Q: The target is an asparaginase/glutaminase C-terminal domain-containing protein from a Thermoplasmatales archaeon.

Target sequence: MCEDVALVYFYPGMRADDIPEKKGIVIMGTGLGHVSKNLLSRLKELIENGSTVVMTSQCLYGRVNLNVYSTGRELLKIGVIPAEDMLPEVAYVKLMWVLAHAKDREEIKKLMLTNIAGEIGDRTLY

Starting nanobody, numbered sequentially like the target: QVQLQESGGGLVQAGGSLRLSCAASGGTSSIKKMAWFRQAPGKAREFAAGIYVKTDMADYEDSVKGRFTISRDNAKNTMYLQMNSLKPEDTAVYYCAANTRSEGSNIKIPENMDYWGKGTQVTVSS

Predicted structure:
Amino acid sequence: MCEDVALVYFYPGMRADDIPEKKGIVIMGTGLGHVSKNLLSRLKELIENGSTVVMTSQCLYGRVNLNVYSTGRELLKIGVIPAEDMLPEVAYVKLMWVLAHAKDREEIKKLMLTNIAGEIGDRTLY
Amino acid sequence: QVQLQESGGGLVQAGGSLRLSCAASGGTSSIKKMAWFRQAPGKAREFAAGIYVKTDMADYEDSVKGRFTISRDNAKNTMYLQMNSLKPEDTAVYYCAANTRSEGSNIKIPENMDYWGKGTQVTVSS
């Protein structure tokens, strides 16, 4: 298990520096996986320097859908992985496992989007 | 100023193995990404494999996946490329490259690299 993973609760007013530089970062966004636009450049920087960023929702029964609004589409463009209806803690533990087993970033994305134990539906649409 | 020195090239029969090394010196704390690019005679310089310094995550070109393994020794500031199951098509000059920027830089694009080594020849005979 790769333990270099952060679980980050998004709140209005969060600053870019509040998101740590880790191998994996699970963001708990609001609603459909929302974060403030001011965080986009920070997340892009983290991804470009080798971090994996996964978006979850703070809503207990929410499903992430980054395709329905402009900020969400920007998150997808920079490489943020939508965790669908995975609970944040499930996505966190799954990312720890994926980072320990995947050989490269393409495999990380594939494994995160693959339903290994019934934790998600298939997401290959972007 | 960062300086990169490749070693480990040579002549090998198809199916054989080589291990390339890239030693980095001067200003190495600023390095964000390191990569191997290769250039066959008459062809453009192409990405082969890359590694993100902070995370040790790797990216590979499709044609080398499963055969090449990139790694890094942080204490020695040295990147390695283990090349197994070599094919005549792998014949090229292999260049070590480094990027020191946090933004706007895809590791797979040669124009995004700030520093280059002089290259080491790899020749795979049939």

A: All structures and outcomes here are computed, and none is confirmed by experiment.

Q: In the binder's CDR3, Gly104 makes a backbone hydrogen bond to the target's Glu48. Is Gly104 to Tyr a gain-of-affinity substitution?

A: No, predicted affinity falls sharply, and no reliable binding pose emerges. A bulky ring may not fit this close to the target's helix.

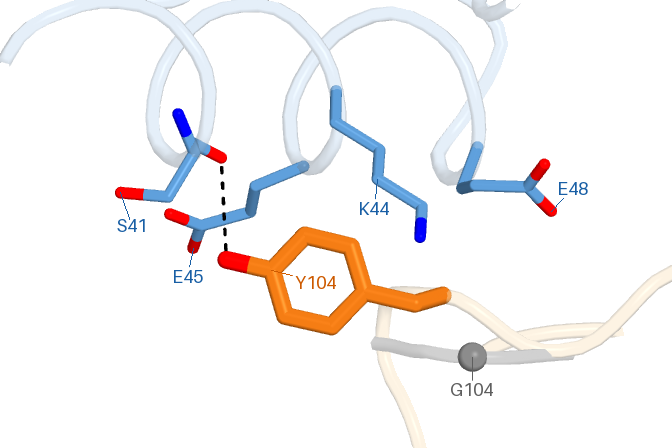
Gly104 to Tyr near the target's Glu45 and Glu48, with the old residue gray, the new one orange and the target blue. Here and below, any dashes link polar atoms that lie close in one sampled model; a bond that most other predictions lack is treated as absent in the text.

Q: In CDR2, Thr55 touches the target's Lys23 and Gly50, its backbone hydrogen-bonding to Lys23, while Asp59 rests against the target's Arg105. Is Thr55 to Ala with Asp59 to Leu an upgrade?

A: No, it's a large predicted downgrade, with no dependable pose. Less contact surface at 55 or the missing charge at 59 could be responsible.

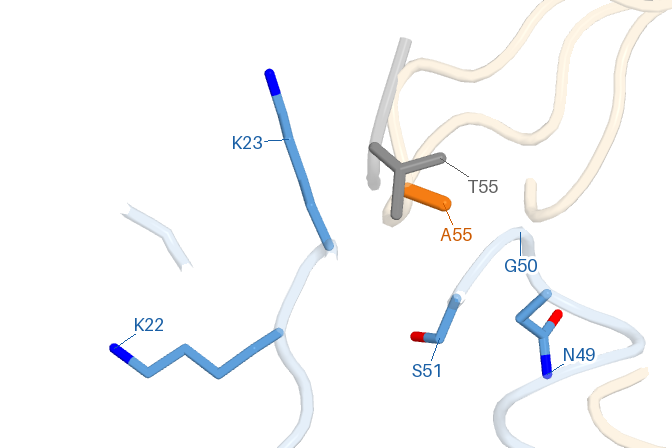
Thr55 to Ala, overlaid on the earlier pose, near the target's Lys23 and Gly50.

Q: CDR2's Tyr52 lies against the target's Glu48, Asn49, Gly50 and Arg105, hydrogen-bonding to Arg105. Is binding preserved, improved or reduced following Tyr52 to His?

A: Preserved, in the prediction. Histidine keeps only Asn49 and Gly50, hydrogen-bonding to Asn49's backbone, and other binder hydrogen bonds to Glu48 go. New salt bridges may compensate: binder Lys54 to target Glu21, and binder Asp59 to Arg105.

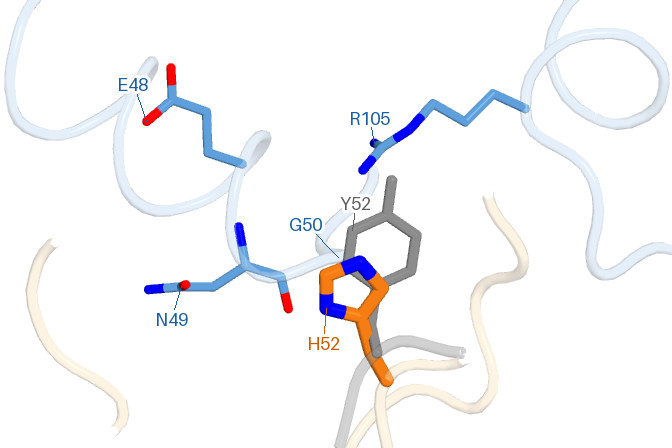
Tyr52 to His beside the target's Asn49, Gly50 and Arg105.

Q: CDR1's Lys33 hydrogen-bonds to the target's Glu48 backbone and touches Asn49. CDR2's Ala58 pairs backbones with the target's Arg105. Does Lys33 to Phe with Ala58 to Lys improve on the running best?

A: No, predicted binding declines steeply and the pose is uncertain. Phenylalanine cannot donate lysine's hydrogen bond, and the new lysine enters a region with basic target residues. Either might hurt.

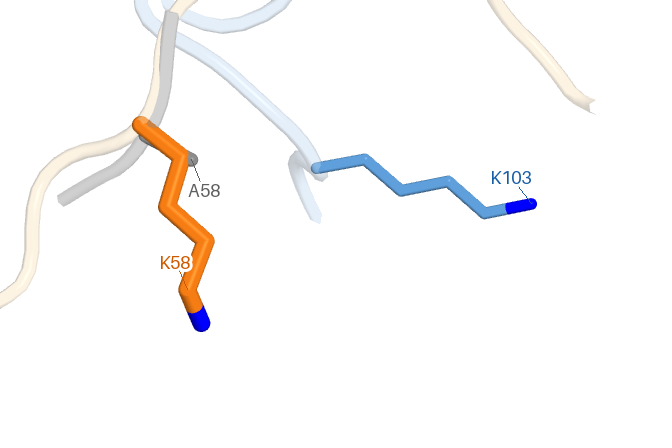
Ala58 to Lys near the target's Lys103.

Q: Would Thr55 to Ser, trimming the binder residue beside the target's Lys23 and Gly50, be a step backward?

A: No, the prediction is more like standing still. Serine still touches Lys23 and now hydrogen-bonds to Gly50's backbone, so threonine's methyl seems dispensable.

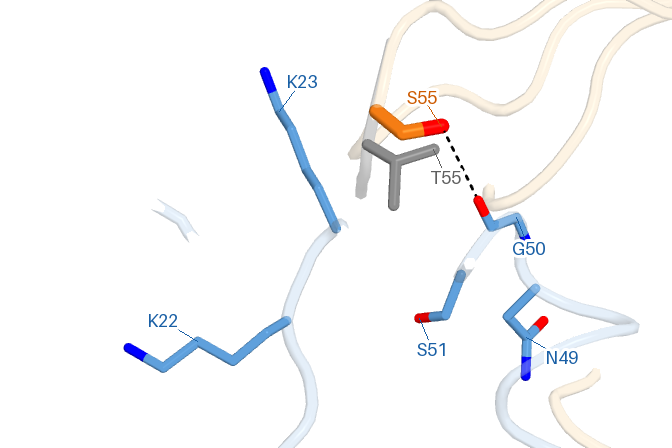
Thr55 to Ser near the target's Lys23 and Gly50.

Q: CDR3's Ser102 touches the target's Glu45 and makes a backbone hydrogen bond to Asn49. Does Ser102 to Asn gain affinity alongside Lys33 to Ala, at the binder residue that bonds to Glu48?

A: No, predicted affinity drops greatly, without a credible pose. Both failed Lys33 candidates remove its amine, but neither isolates that change.

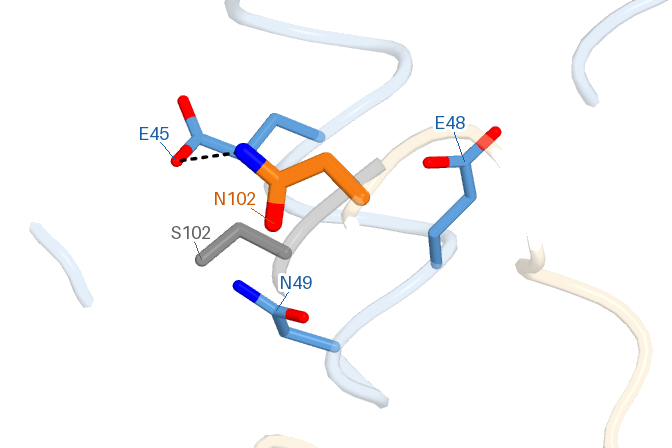
Ser102 to Asn near the target's Glu45, Glu48 and Asn49.

Q: The binder's Tyr52 and Asp59 both contact the target's Arg105. Is Tyr52 to Met with Asp59 to Asn an upgrade?

A: No, it's a predicted downgrade, and the pose is unresolved. The pair removes an aromatic ring and a negative charge, both plausible partners for arginine.

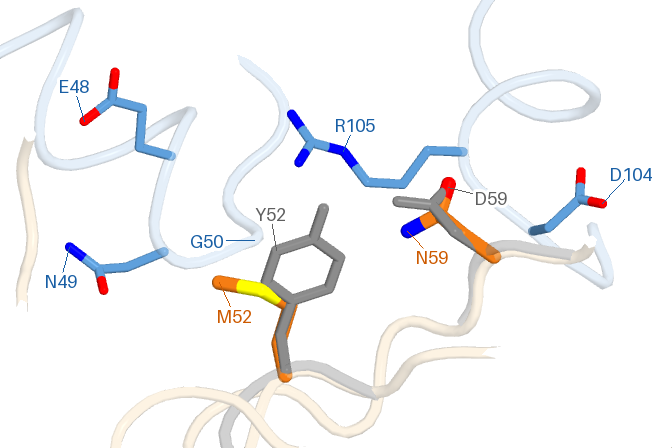
Tyr52 to Met and Asp59 to Asn, overlaid on the earlier pose, near the target's Asn49 and Arg105.

Q: CDR1's Lys32 only grazes the target's Asn49, while the binder's Gly104 bonds to Glu48. How does binding fare following Lys32 to Asp with Gly104 to Asn?

A: It is predicted to be preserved. Both new residues merely brush the target, and the hydrogen bonds to Glu48 disappear. The binder's Asp59 gains a salt bridge to the target's Arg105, and its Ala58 pairs backbones with the target's Lys103, perhaps offsetting the loss.

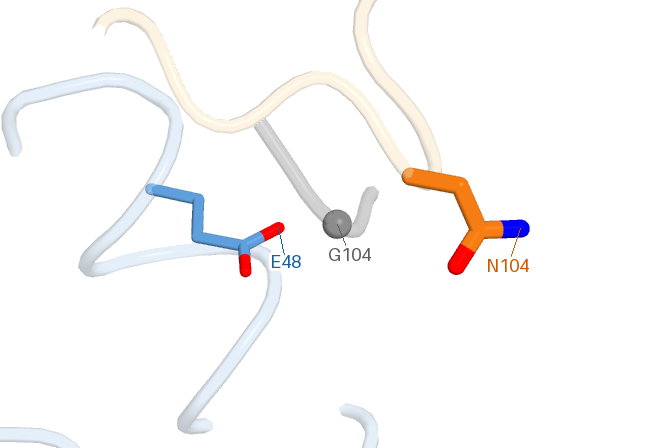
Gly104 to Asn beside the target's Glu48.

Q: CDR3's Glu103 hardly reaches the target's Glu48, just as Lys32 hardly reaches Asn49. Does Lys32 to Arg with Glu103 to Thr bind better than the running best?

A: Yes, predicted binding improves, and this becomes the running best. Arg32 forms a salt bridge with the target's Glu21 and a hydrogen bond to Asn49, while Thr103 settles against the target's Glu45. Arginine's reach and one less acid near the target's glutamates may both help.

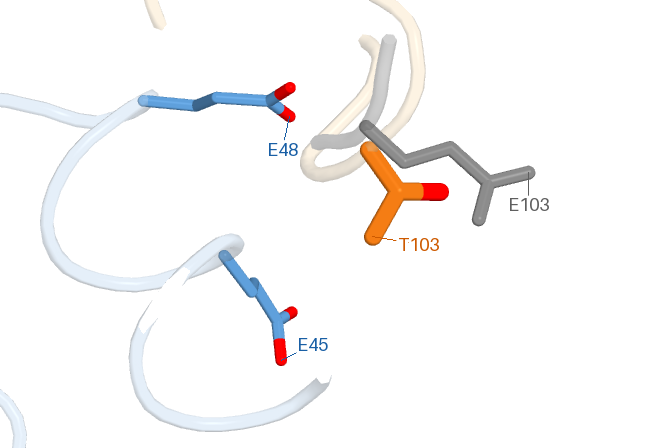
Glu103 to Thr near the target's Glu45 and Glu48.

Q: The binder's Tyr52 and Thr55 both touch the target's Gly50, with Arg105 and Lys23 as their respective other partners. Would Tyr52 to Lys with Thr55 to Glu be a step backward?

A: Yes, predicted binding worsens greatly, leaving no trustworthy pose. Lysine might repel Arg105, and glutamate might repel the target's nearby Glu21.

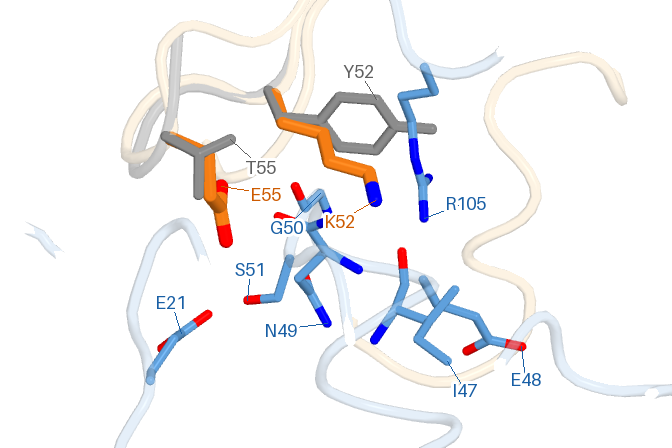
Tyr52 to Lys and Thr55 to Glu, overlaid on the earlier pose, near the target's Glu21, Gly50 and Arg105.

Q: The binder's Ser102 now hydrogen-bonds to the target's Glu45 as well as Asn49, while CDR3's Asn112 has no lasting target contact. Does Ser102 to Val with Asn112 to Asp gain affinity?

A: Yes, predicted affinity improves, and both substitutions carry forward. Valine gives up the bond to Glu45 but still rests against it and keeps the backbone bond to Asn49. Asp112 makes no steady contact. Valine may fit Glu45's carbon chain well, though the credit cannot be divided.

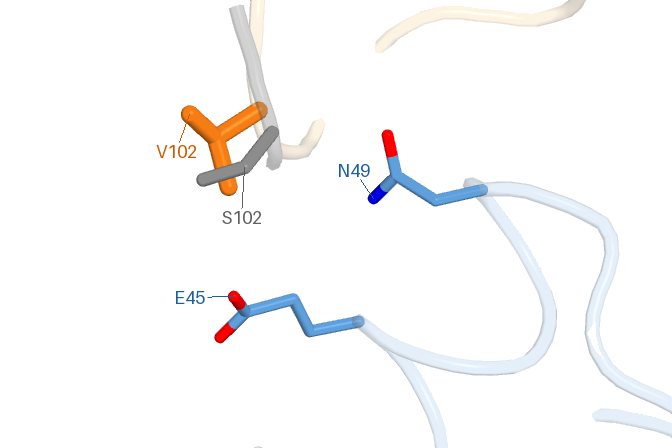
Ser102 to Val beside the target's Glu45 and Asn49.

Q: CDR3's Arg101 skims the target's Asn49, and the binder's Tyr52 still bonds to Arg105. Is Tyr52 to Lys with Arg101 to Tyr an upgrade?

A: No, it's a large predicted downgrade with no convincing pose. Lys52 has now failed with different partners, which makes it the likelier cause.

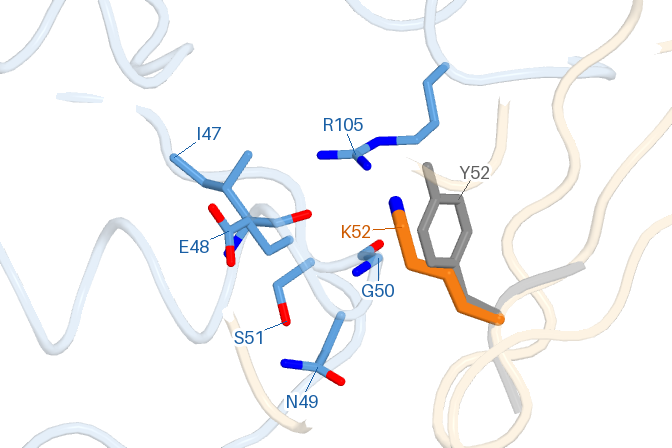
Tyr52 to Lys, overlaid on the earlier pose, near the target's Asn49, Gly50 and Arg105.

Q: What happens to binding with Tyr52 to Trp alone, where the binder's ring spans the target's Glu48, Asn49, Gly50 and Arg105?

A: Predicted binding is greatly reduced, and no firm pose is found. Tryptophan is larger and lacks the hydroxyl, so aromaticity alone seems insufficient.

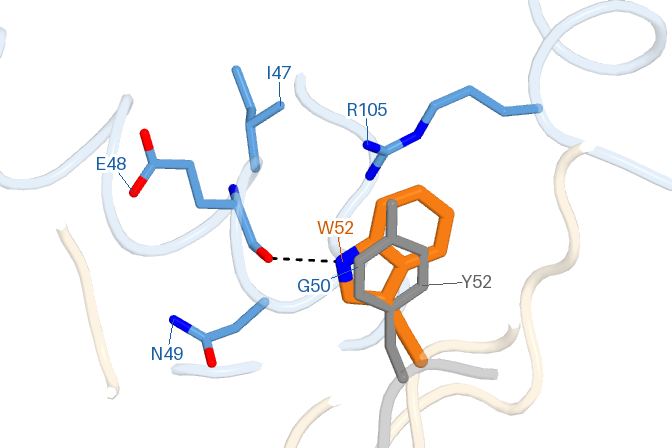
Tyr52 to Trp near the target's Glu48, Asn49, Gly50 and Arg105.

Q: The binder's Thr103 touches the target's Glu45, and Gly104 bonds to Glu48. Does Thr103 to Phe with Gly104 to Ala improve on the running best?

A: No, predicted binding declines sharply. Both positions keep those contacts, though the binder's Thr55 loses a hydrogen bond to the target's Asn49 and its Met57 leaves Gly50. These changes don't readily explain so large a drop.

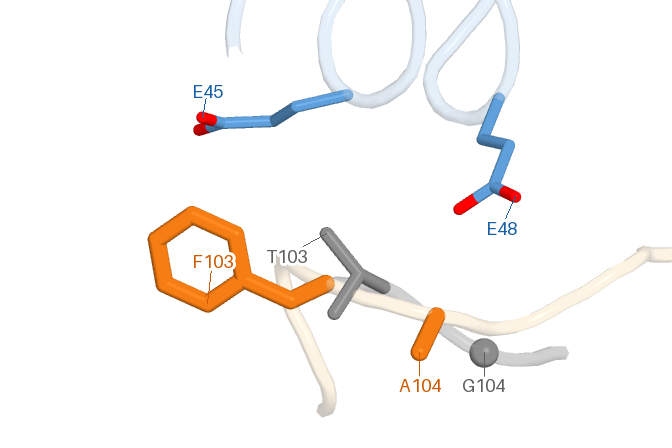
Thr103 to Phe and Gly104 to Ala beside the target's Glu45 and Glu48.

Q: The binder's Thr55 now touches the target's Lys23 and Gly50 and hydrogen-bonds to Asn49's backbone. Would Thr55 to Leu be a step backward?

A: No, it's a predicted step forward, and the new running best. Leucine nestles among the target's Glu21, Lys22, Lys23, Gly50 and Ser51, and the binder's Lys54 gains a salt bridge to Glu21. The binder's Met57 shifts from the target's Arg105 and Ile108 to Lys23. Filling the space between these loops probably outweighs the lost hydrogen bond.

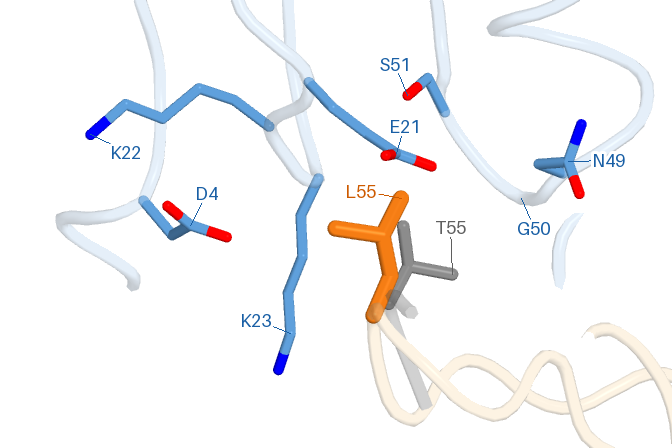
Thr55 to Leu among the target's Glu21, Lys22, Lys23, Gly50 and Ser51.

Q: The binder's Val102 contacts the target's Glu45 and Asn49, and Tyr52 still bonds to Arg105. Does Tyr52 to Trp with Val102 to Lys gain affinity?

A: No, predicted affinity falls. Lys102 forms a salt bridge with Glu45, and Trp52 hydrogen-bonds to the target's Glu48 backbone instead of Arg105. However, the binder's Arg32 loses its bonds to Glu21 and Asn49, and its Asp59 loses a salt bridge to Arg105. The new bonds apparently cost more than they add.

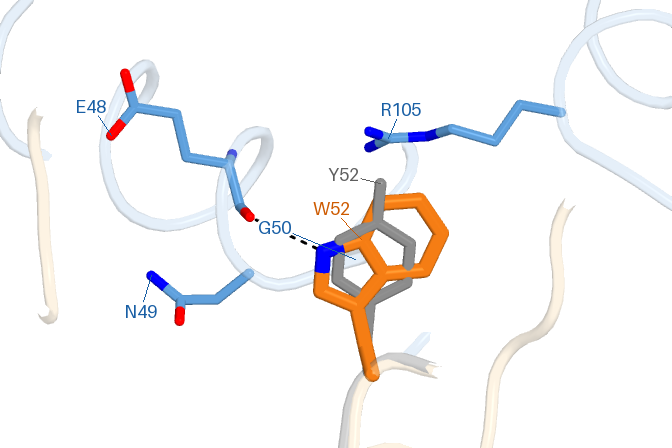
Tyr52 to Trp beside the target's Glu48, Asn49, Gly50 and Arg105.

Q: Which design comes out best overall?

A: The one carrying Lys32 to Arg, Thr55 to Leu, Ser102 to Val, Glu103 to Thr and Asn112 to Asp. It is predicted to bind far better than the start, with a confidently modelled interface.

Final sequence: QVQLQESGGGLVQAGGSLRLSCAASGGTSSIRKMAWFRQAPGKAREFAAGIYVKLDMADYEDSVKGRFTISRDNAKNTMYLQMNSLKPEDTAVYYCAANTRVTGSNIKIPEDMDYWGKGTQVTVSS

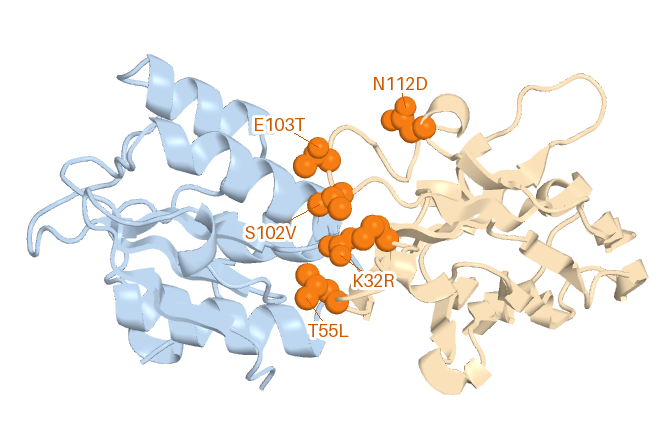
The final complex, with the target pale blue, the binder pale orange and the substituted side chains as orange spheres.

Q: What does this target want from a binder?

A: The predictions favor tyrosine at binder position 52, spanning the target's Glu48 to Gly50 and Arg105, with histidine tolerated. They favor leucine at 55, between the target's loops around Lys23 and Gly50.

Charges are best matched: the binder's Arg32 and Lys54 to the target's Glu21, Asp59 to Arg105, and framework Lys65 to Asp104. The binder's Lys33 adds a hydrogen bond to Glu48's backbone. Along the target's Glu45 to Asn49 helix, compact CDR3 residues do best: Val102, Thr103 and Gly104.

The predictions argue against tryptophan at 52 and tyrosine at 104. Lysine at 52, phenylalanine at 103 and replacing Lys33 or Asp59 also look risky, though these appear only in paired substitutions.